Fitting a nanobody to the endoribonuclease YbeY

How does a binder cover greasy side chains without stranding the charges beside them? That is the problem at this site on YbeY from Similichlamydia, where helices and loops mix aromatic and aliphatic residues with acidic and basic ones.

The target, possibly one domain of the protein, is: MLLVTVENSQRDLVLCFRDLPTLVKRVLREVRVSASSVTLYFADIESICQLHAQFFGDPFPTDCISFPLHDHCSPPFRCSLLGEIFICPRTAVDYAQEKGKDPYEEVLLYLVHGLLHLSGFEDQSSKGRDAMLLKQEKIVSILLEQNLTLKPKVRVETLSESFSLLRI

The starting nanobody is: QVQLVESGGGLVQAGGSLRLSCGASGTIIRFNRMGWYRQASGKQRELVASISSVGITEYADSVKGRFTISRDNAKNTVYLQMNSLKPEDTAVYYCKAVYERLGDYTEYWGQGTQVTVSS

This is the structural model for those sequences.
Amino acid sequence: MLLVTVENSQRDLVLCFRDLPTLVKRVLREVRVSASSVTLYFADIESICQLHAQFFGDPFPTDCISFPLHDHCSPPFRCSLLGEIFICPRTAVDYAQEKGKDPYEEVLLYLVHGLLHLSGFEDQSSKGRDAMLLKQEKIVSILLEQNLTLKPKVRVETLSESFSLLRI
Amino acid sequence: QVQLVESGGGLVQAGGSLRLSCGASGTIIRFNRMGWYRQASGKQRELVASISSVGITEYADSVKGRFTISRDNAKNTVYLQMNSLKPEDTAVYYCKAVYERLGDYTEYWGQGTQVTVSS
Repeated sequence: MLLVTVENSQRDLVLCFRDLPTLVKRVLREVRVSASSVTLYFADIESICQLHAQFFGDPFPTDCISFPLHDHCSPPFRCSLLGEIFICPRTAVDYAQEKGKDPYEEVLLYLVHGLLHLSGFEDQSSKGRDAMLLKQEKIVSILLEQNLTLKPKVRVETLSESFSLLRI
Repeated sequence: QVQLVESGGGLVQAGGSLRLSCGASGTIIRFNRMGWYRQASGKQRELVASISSVGITEYADSVKGRFTISRDNAKNTVYLQMNSLKPEDTAVYYCKAVYERLGDYTEYWGQGTQVTVSS
């Protein structure tokens, strides 16, 4: 039983949260973590900067910030409160535009990154950082293959109109 | 190889103005932050001003109201407009750029440009 709580205070990217509980469960399963609750904030640039300044002394934008609410160091484990993740979709949109990539894949990567941090993965050492990045890419690939994303869903009626050569 | 190249330094009388610029070459990376630091003879290098890729700025208290930082993301260039210059602004001014994504953090520094403010 996992409760995913979502607060969305940004308008830089239109997000669909329909699959989010399944998405989070899939990530945690991959890393062998079981939790009762996690909180996800999709924050605007001003909010992420305020948090970054308050907790890290750096008022500049960042992609995501994670706050574990347990003391476990590495998987596997079980906990009640996994933690909180603040994600800045504006940072993902800007990066994706520069690289010619899908902003929904970038924001998905930020979410996976945050979940790995809450799960006890570390990126302070060079070796740990490289291993974590590879794990993130693998998990994102799995999620994309299973169509577990934050992208708004295309309605079947819209596809029918396009595909039926317009027999609406 | 990322290279930051400063320009616009020189000698100016107190009360005068200078505009520094810093361009990045050898990369197409858009930096999360660009900024200016200065080091006066015998002192520690200190922040003057910085600006994020989305236009959020930070200024040292000693330069607020006199200096303005701006950037052109398309050119990977940062500018520092320095007005009402004082002798205590005399220093070597260094350009800094920061790339950061998902904990991957790299700093780049220019070679510096001398600013001398005479009485």

Numbering runs sequentially along each chain and follows no antibody scheme. All structures and effects here come from a predictive model, and real binding may differ. Each mutant is built on, and compared with, the template, meaning the best design so far.

What does L102I do in CDR3? The binder's Leu102 packs against the target's Asp63, Leu109, Tyr110 and His113, and its backbone hydrogen-bonds to Asp63. Predicted affinity is lower, and the template stays. The mutant has no reliable pose. Isoleucine is as greasy as leucine but branches nearer the backbone, so this pocket probably selects for shape.

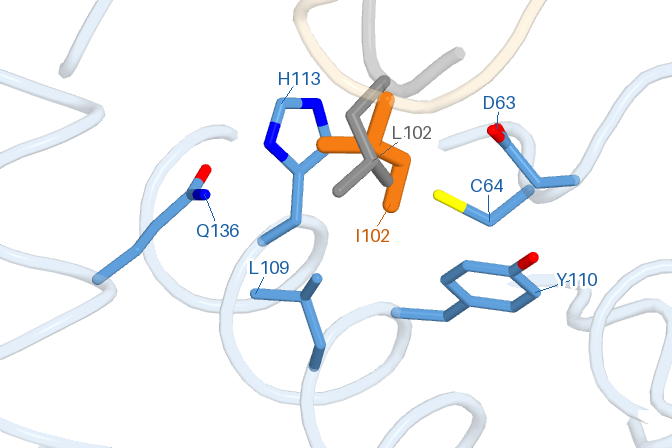
L102I near the target's Asp63, Leu109, Tyr110 and His113, with the old side chain gray, the new one orange and target residues blue. The close-ups each come from a single predicted structure, whose polar contacts are dashed; the discussion ignores those that don't recur across predictions.

How does S50Y fare in CDR2, where the binder's Ser50 has no steady contact with the target? Predicted affinity is about the same, and serine stays. Tyrosine finds no lasting partner either, apparently because the position is too far from the target.

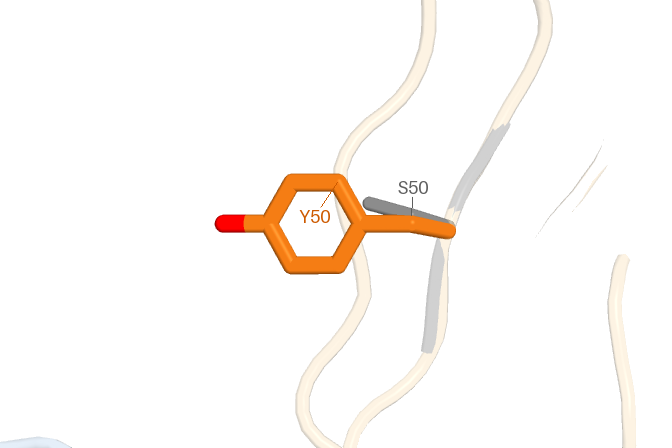
S50Y, with the old binder laid onto the new pose and no target residue close enough to draw.

What about V54W, also in CDR2? The binder's Val54 rests against the target's Ile45. The change leaves predicted affinity essentially level and is not kept. Tryptophan touches Ile45 and also reaches the target's Pro61, Arg90 and Asp94, while the binder's Ile56 meets Pro61. The contacts do not explain why this wider footprint brings no gain.

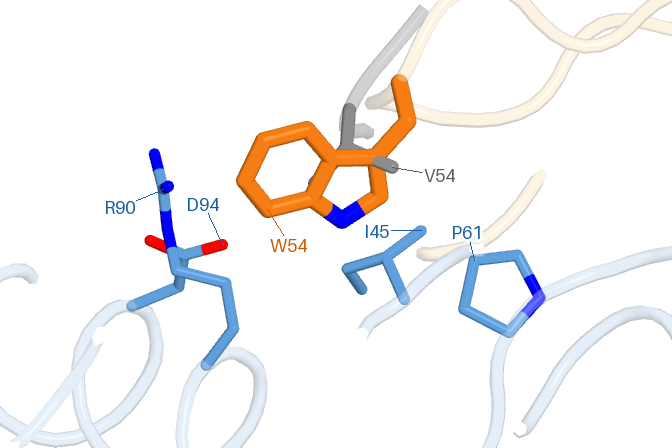
V54W beside the target's Ile45, Pro61, Arg90 and Asp94.

What happens with I29F+R30I+L102I? In CDR1, the binder's Ile29 and Arg30 only graze the target's Glu98 and Asp94, respectively, while Leu102 sits in its pocket. This mutant has lower predicted affinity and is set aside. Its placement is uncertain. L102I is unfavorable alone and may account for the loss, so the CDR1 changes cannot be judged separately.

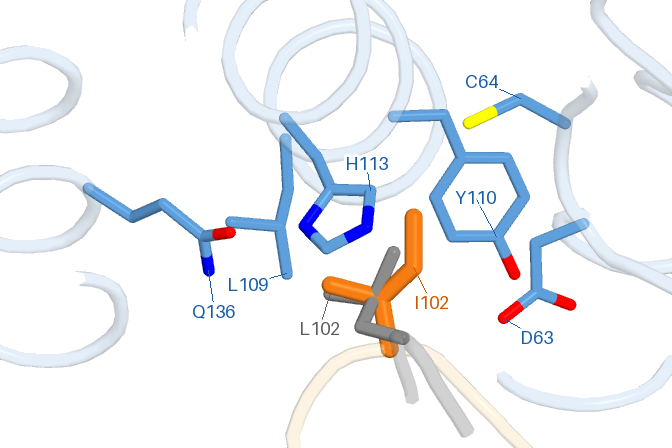
The L102I change of this mutant, near the target's Asp63, Leu109, Tyr110 and His113.

And R30N+E100D+L102G? The binder's Arg30 brushes the target's Asp94, its Glu100 lies near the like charge of the target's Asp58, and its Leu102 fills the pocket. Predicted affinity comes out lower, leaving the template as it is. No dependable pose emerges. Aspartate retains the negative charge and glycine removes the pocket-filling side chain, a plausible cost, though no single change is isolated.

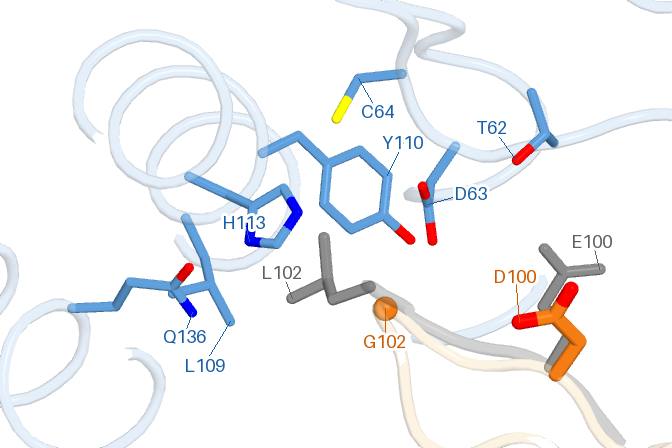
L102G and E100D laid onto the earlier design's pose, near the target's Asp63, Leu109, Tyr110 and His113.

What follows from D104P in CDR3? The binder's Asp104 forms a salt bridge with the target's Arg129. With proline, predicted affinity is lower, so aspartate stays. The model cannot place this mutant with confidence. Proline has no charge to pair with arginine and restricts the backbone, and either could matter.

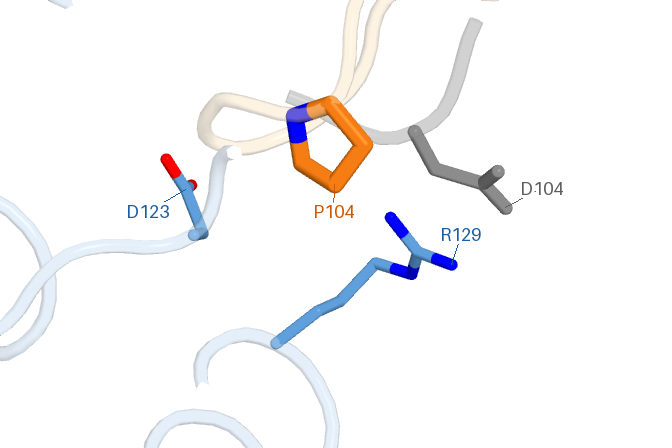
D104P near the target's Asp123 and Arg129.

How does the site respond to R101F? The binder's Arg101, in CDR3, lies against the target's Tyr95 and forms a salt bridge with its Glu106. The result is lower predicted affinity, and the change is dropped. The pose becomes uncertain. Phenylalanine could in principle pack on tyrosine, but it offers glutamate no partner, which suggests that the charge counts.

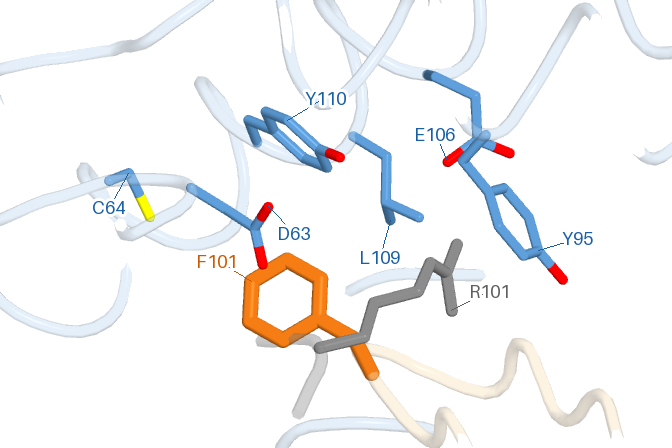
R101F near the target's Tyr95, Glu106, Leu109 and Tyr110.

What does I29L do in CDR1, where the binder's Ile29 just brushes the target's Glu98? Predicted affinity is higher, and this mutant becomes the template. The pose shifts, and Leu29 packs against the target's helical residues Asp94, Tyr95 and Glu98. The binder's Ile28 now meets Asp94 and makes a backbone hydrogen bond to Glu98, while its Arg30 settles on the target's Phe60. Branching farther from the backbone seems to help the whole loop seat against the helix.

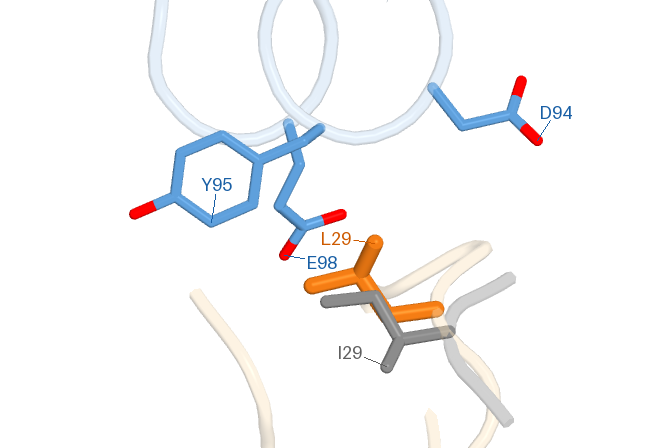
I29L beside the target's Asp94, Tyr95 and Glu98, with the old binder laid onto the new pose.

What about R101P? In the template, the binder's Arg101 still pairs with the target's Glu106 and packs on Tyr95. Predicted affinity is far lower, and arginine stays. There is no trustworthy pose to inspect. Like phenylalanine, proline gives up the salt bridge, and it may also distort the backbone next to the binder's Leu102.

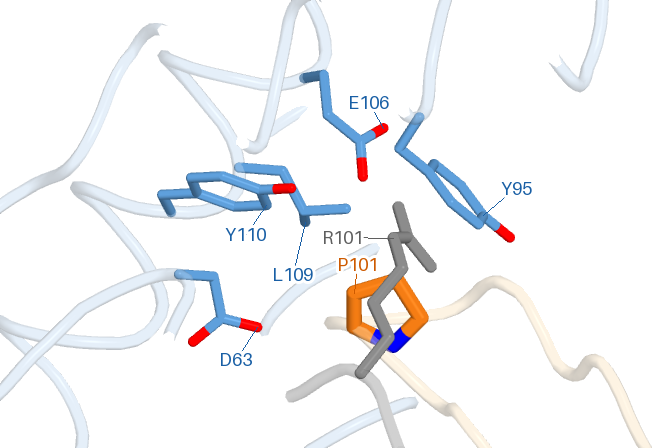
R101P near the target's Tyr95, Glu106, Leu109 and Tyr110.

What comes of G26W+I28L+T106D? In CDR1, the binder's Gly26 hardly reaches the target's Glu98, while Ile28 packs on Asp94 and hydrogen-bonds through its backbone to Glu98. The binder's Thr106, in CDR3, has no steady partner. Predicted affinity is far higher, and all three changes enter the template.

Trp26 packs on Glu98, Leu28 adds the target's Gln97 to the contacts at that position, and Asp106 grazes the target's Tyr95. The binder's Thr27 now uses its backbone to hydrogen-bond to Glu98, its Asp104 gains packing on Arg129, and its Val54 leaves the target's Gly57. Fuller coverage of the helix is a likely reason, but the credit belongs to the set.

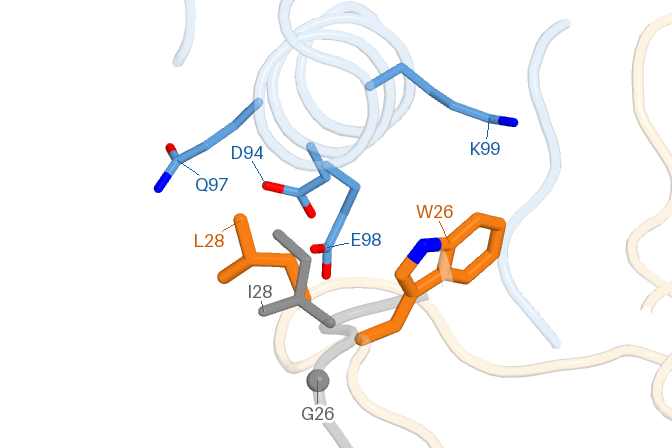
I28L and G26W beside the target's Asp94, Gln97, Glu98 and Lys99.

How does R30F+D104T+Y108W compare? The binder's Arg30 packs on the target's Phe60, Asp104 pairs with Arg129, and Tyr108 in CDR3 hydrogen-bonds to Lys99. This combination gives much lower predicted affinity and is discarded. The pose shifts, with Phe30 lying on Glu98 and Lys99, Thr104 scarcely touching Arg129, and Trp108 lacking a steady partner. The binder's Leu28 loses its hold on the helix. New contacts, including the binder's Arg33 with the target's Asp58 and Phe60, apparently cannot offset these losses.

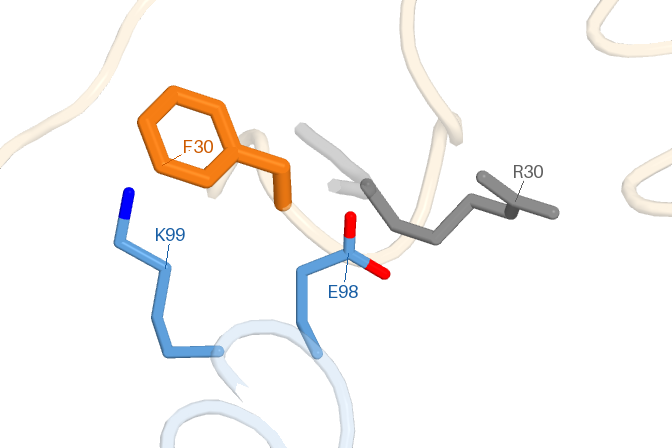
R30F beside the target's Glu98 and Lys99, with the old binder laid onto the new pose.

What does F31L do in CDR1, where the binder's Phe31 only skims the target's Phe60? Predicted affinity is lower, so phenylalanine remains. Leucine skims Phe60 too, but the hydrogen bond between the binder's Tyr108 and the target's Lys99 disappears. The ring may support the binder's own loops, which would make the effect indirect.

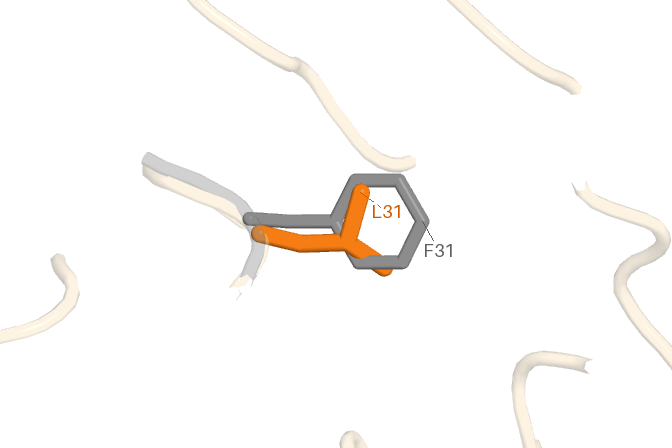
F31L, with no target residue close enough to draw.

What happens with L29R+F31Y+S53R? The binder's Leu29 packs on the target's Asp94, Tyr95 and Glu98, its Phe31 grazes the target's Phe60, and its Ser53 in CDR2 rests on that same ring. Far lower predicted affinity rules this mutant out. It has no reliable pose. Despite the nearby acids, arginine may fit poorly in leucine's place or crowd Phe60 from position 53, but the changes cannot be separated.

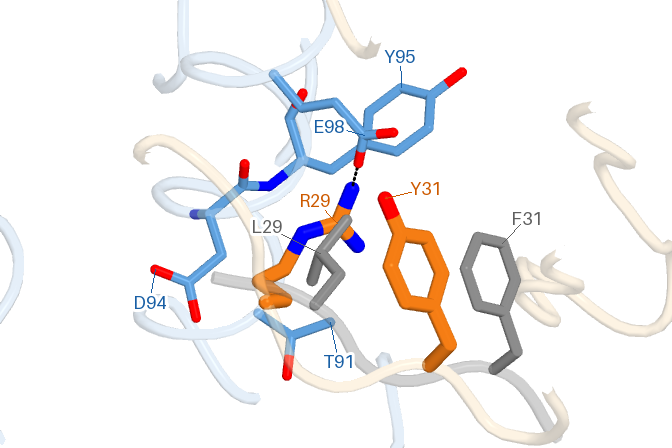
L29R and F31Y near the target's Thr91, Asp94, Tyr95 and Glu98.

And S53G alone, at the binder's serine that rests on the target's Phe60? Predicted affinity is higher, and the mutant takes over as template. Glycine has only faint contact with Phe60, so added packing at this position does not explain the gain. Removing the side chain may relieve crowding or let CDR2 bend more comfortably.

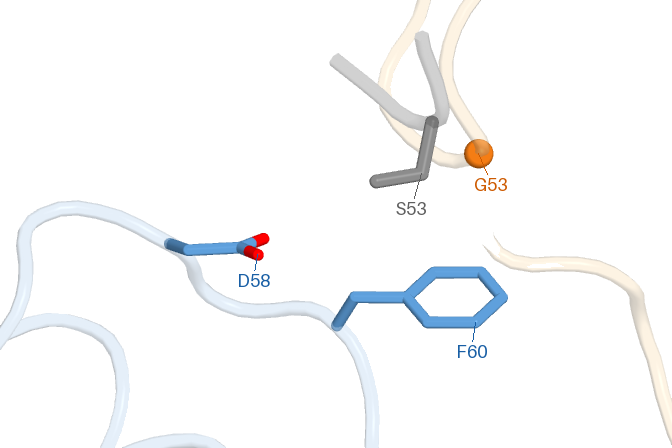
S53G near the target's Asp58 and Phe60.

What results from F31L+N32K+D104E? In CDR1, the binder's Phe31 skims the target's Phe60 and Asn32 packs on it, while Asp104 in CDR3 pairs with Arg129. Predicted affinity ends up lower, and the template stands. Lys32 keeps the Phe60 contact and gains a salt bridge to the target's Asp58. The binder's Arg30 pairs with Asp94 but nears the like-charged Arg90 of the target. Glu104 touches Arg129 without a salt bridge, and the binder's Thr27 and Leu28 lose helix contacts. These losses probably outweigh the new charge pairs, and F31L is already unfavorable alone.

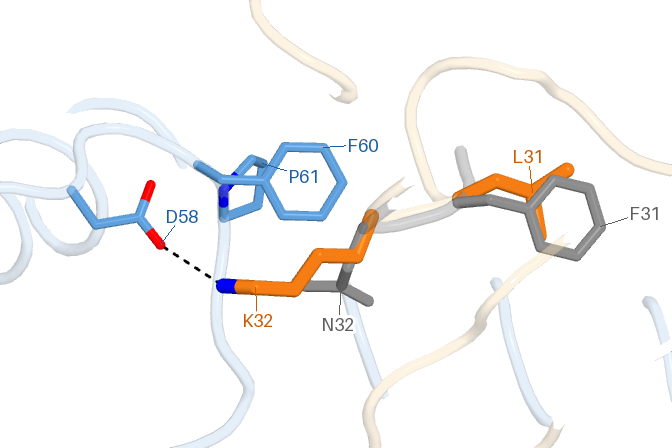
N32K and F31L near the target's Asp58, Phe60 and Pro61.

The best design overall carries G26W+I28L+I29L+S53G+T106D, with a confidently modelled interface and far higher predicted affinity than the start.

Its sequence is: QVQLVESGGGLVQAGGSLRLSCGASWTLLRFNRMGWYRQASGKQRELVASISGVGITEYADSVKGRFTISRDNAKNTVYLQMNSLKPEDTAVYYCKAVYERLGDYDEYWGQGTQVTVSS

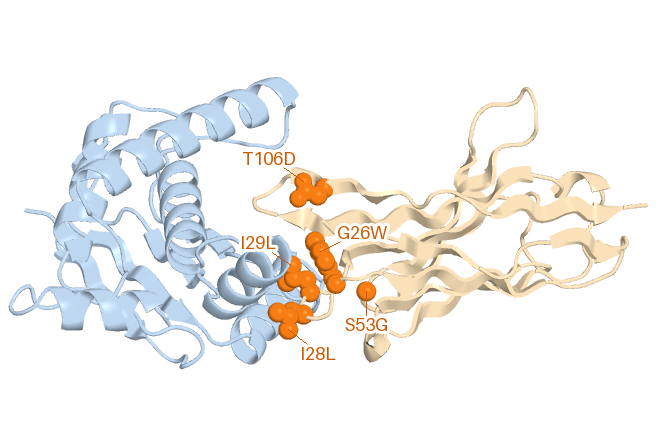
The whole final complex, with the target pale blue, the binder pale orange and side chains that differ from the start as orange spheres.

What does this target want from a binder? In CDR3, the predictions favor leucine at 102 for the pocket formed by the target's Asp63, Leu109, Tyr110 and His113. Flanking it, arginine at 101 pairs with the target's Glu106 and aspartate at 104 with Arg129, while Tyr108 offers a hydrogen bond to Lys99.

In CDR1, they favor nonpolar packing and backbone hydrogen bonds along the target's helix from Asp94 to Glu98. Leucine at 29 has support on its own, and Trp26 and Leu28 as a set with the binder's Asp106. Around the target's Phe60, the preferred binder keeps Arg30, Phe31 and Asn32 and has glycine at 53.

The predictions argue against isoleucine at 102, leucine at 31, proline at 101 or 104, and giving up either CDR3 salt bridge. Extra bulk at 50 or 54 brings no expected gain, and mutants that add charge pairs while loosening the hold on the helix fare worse.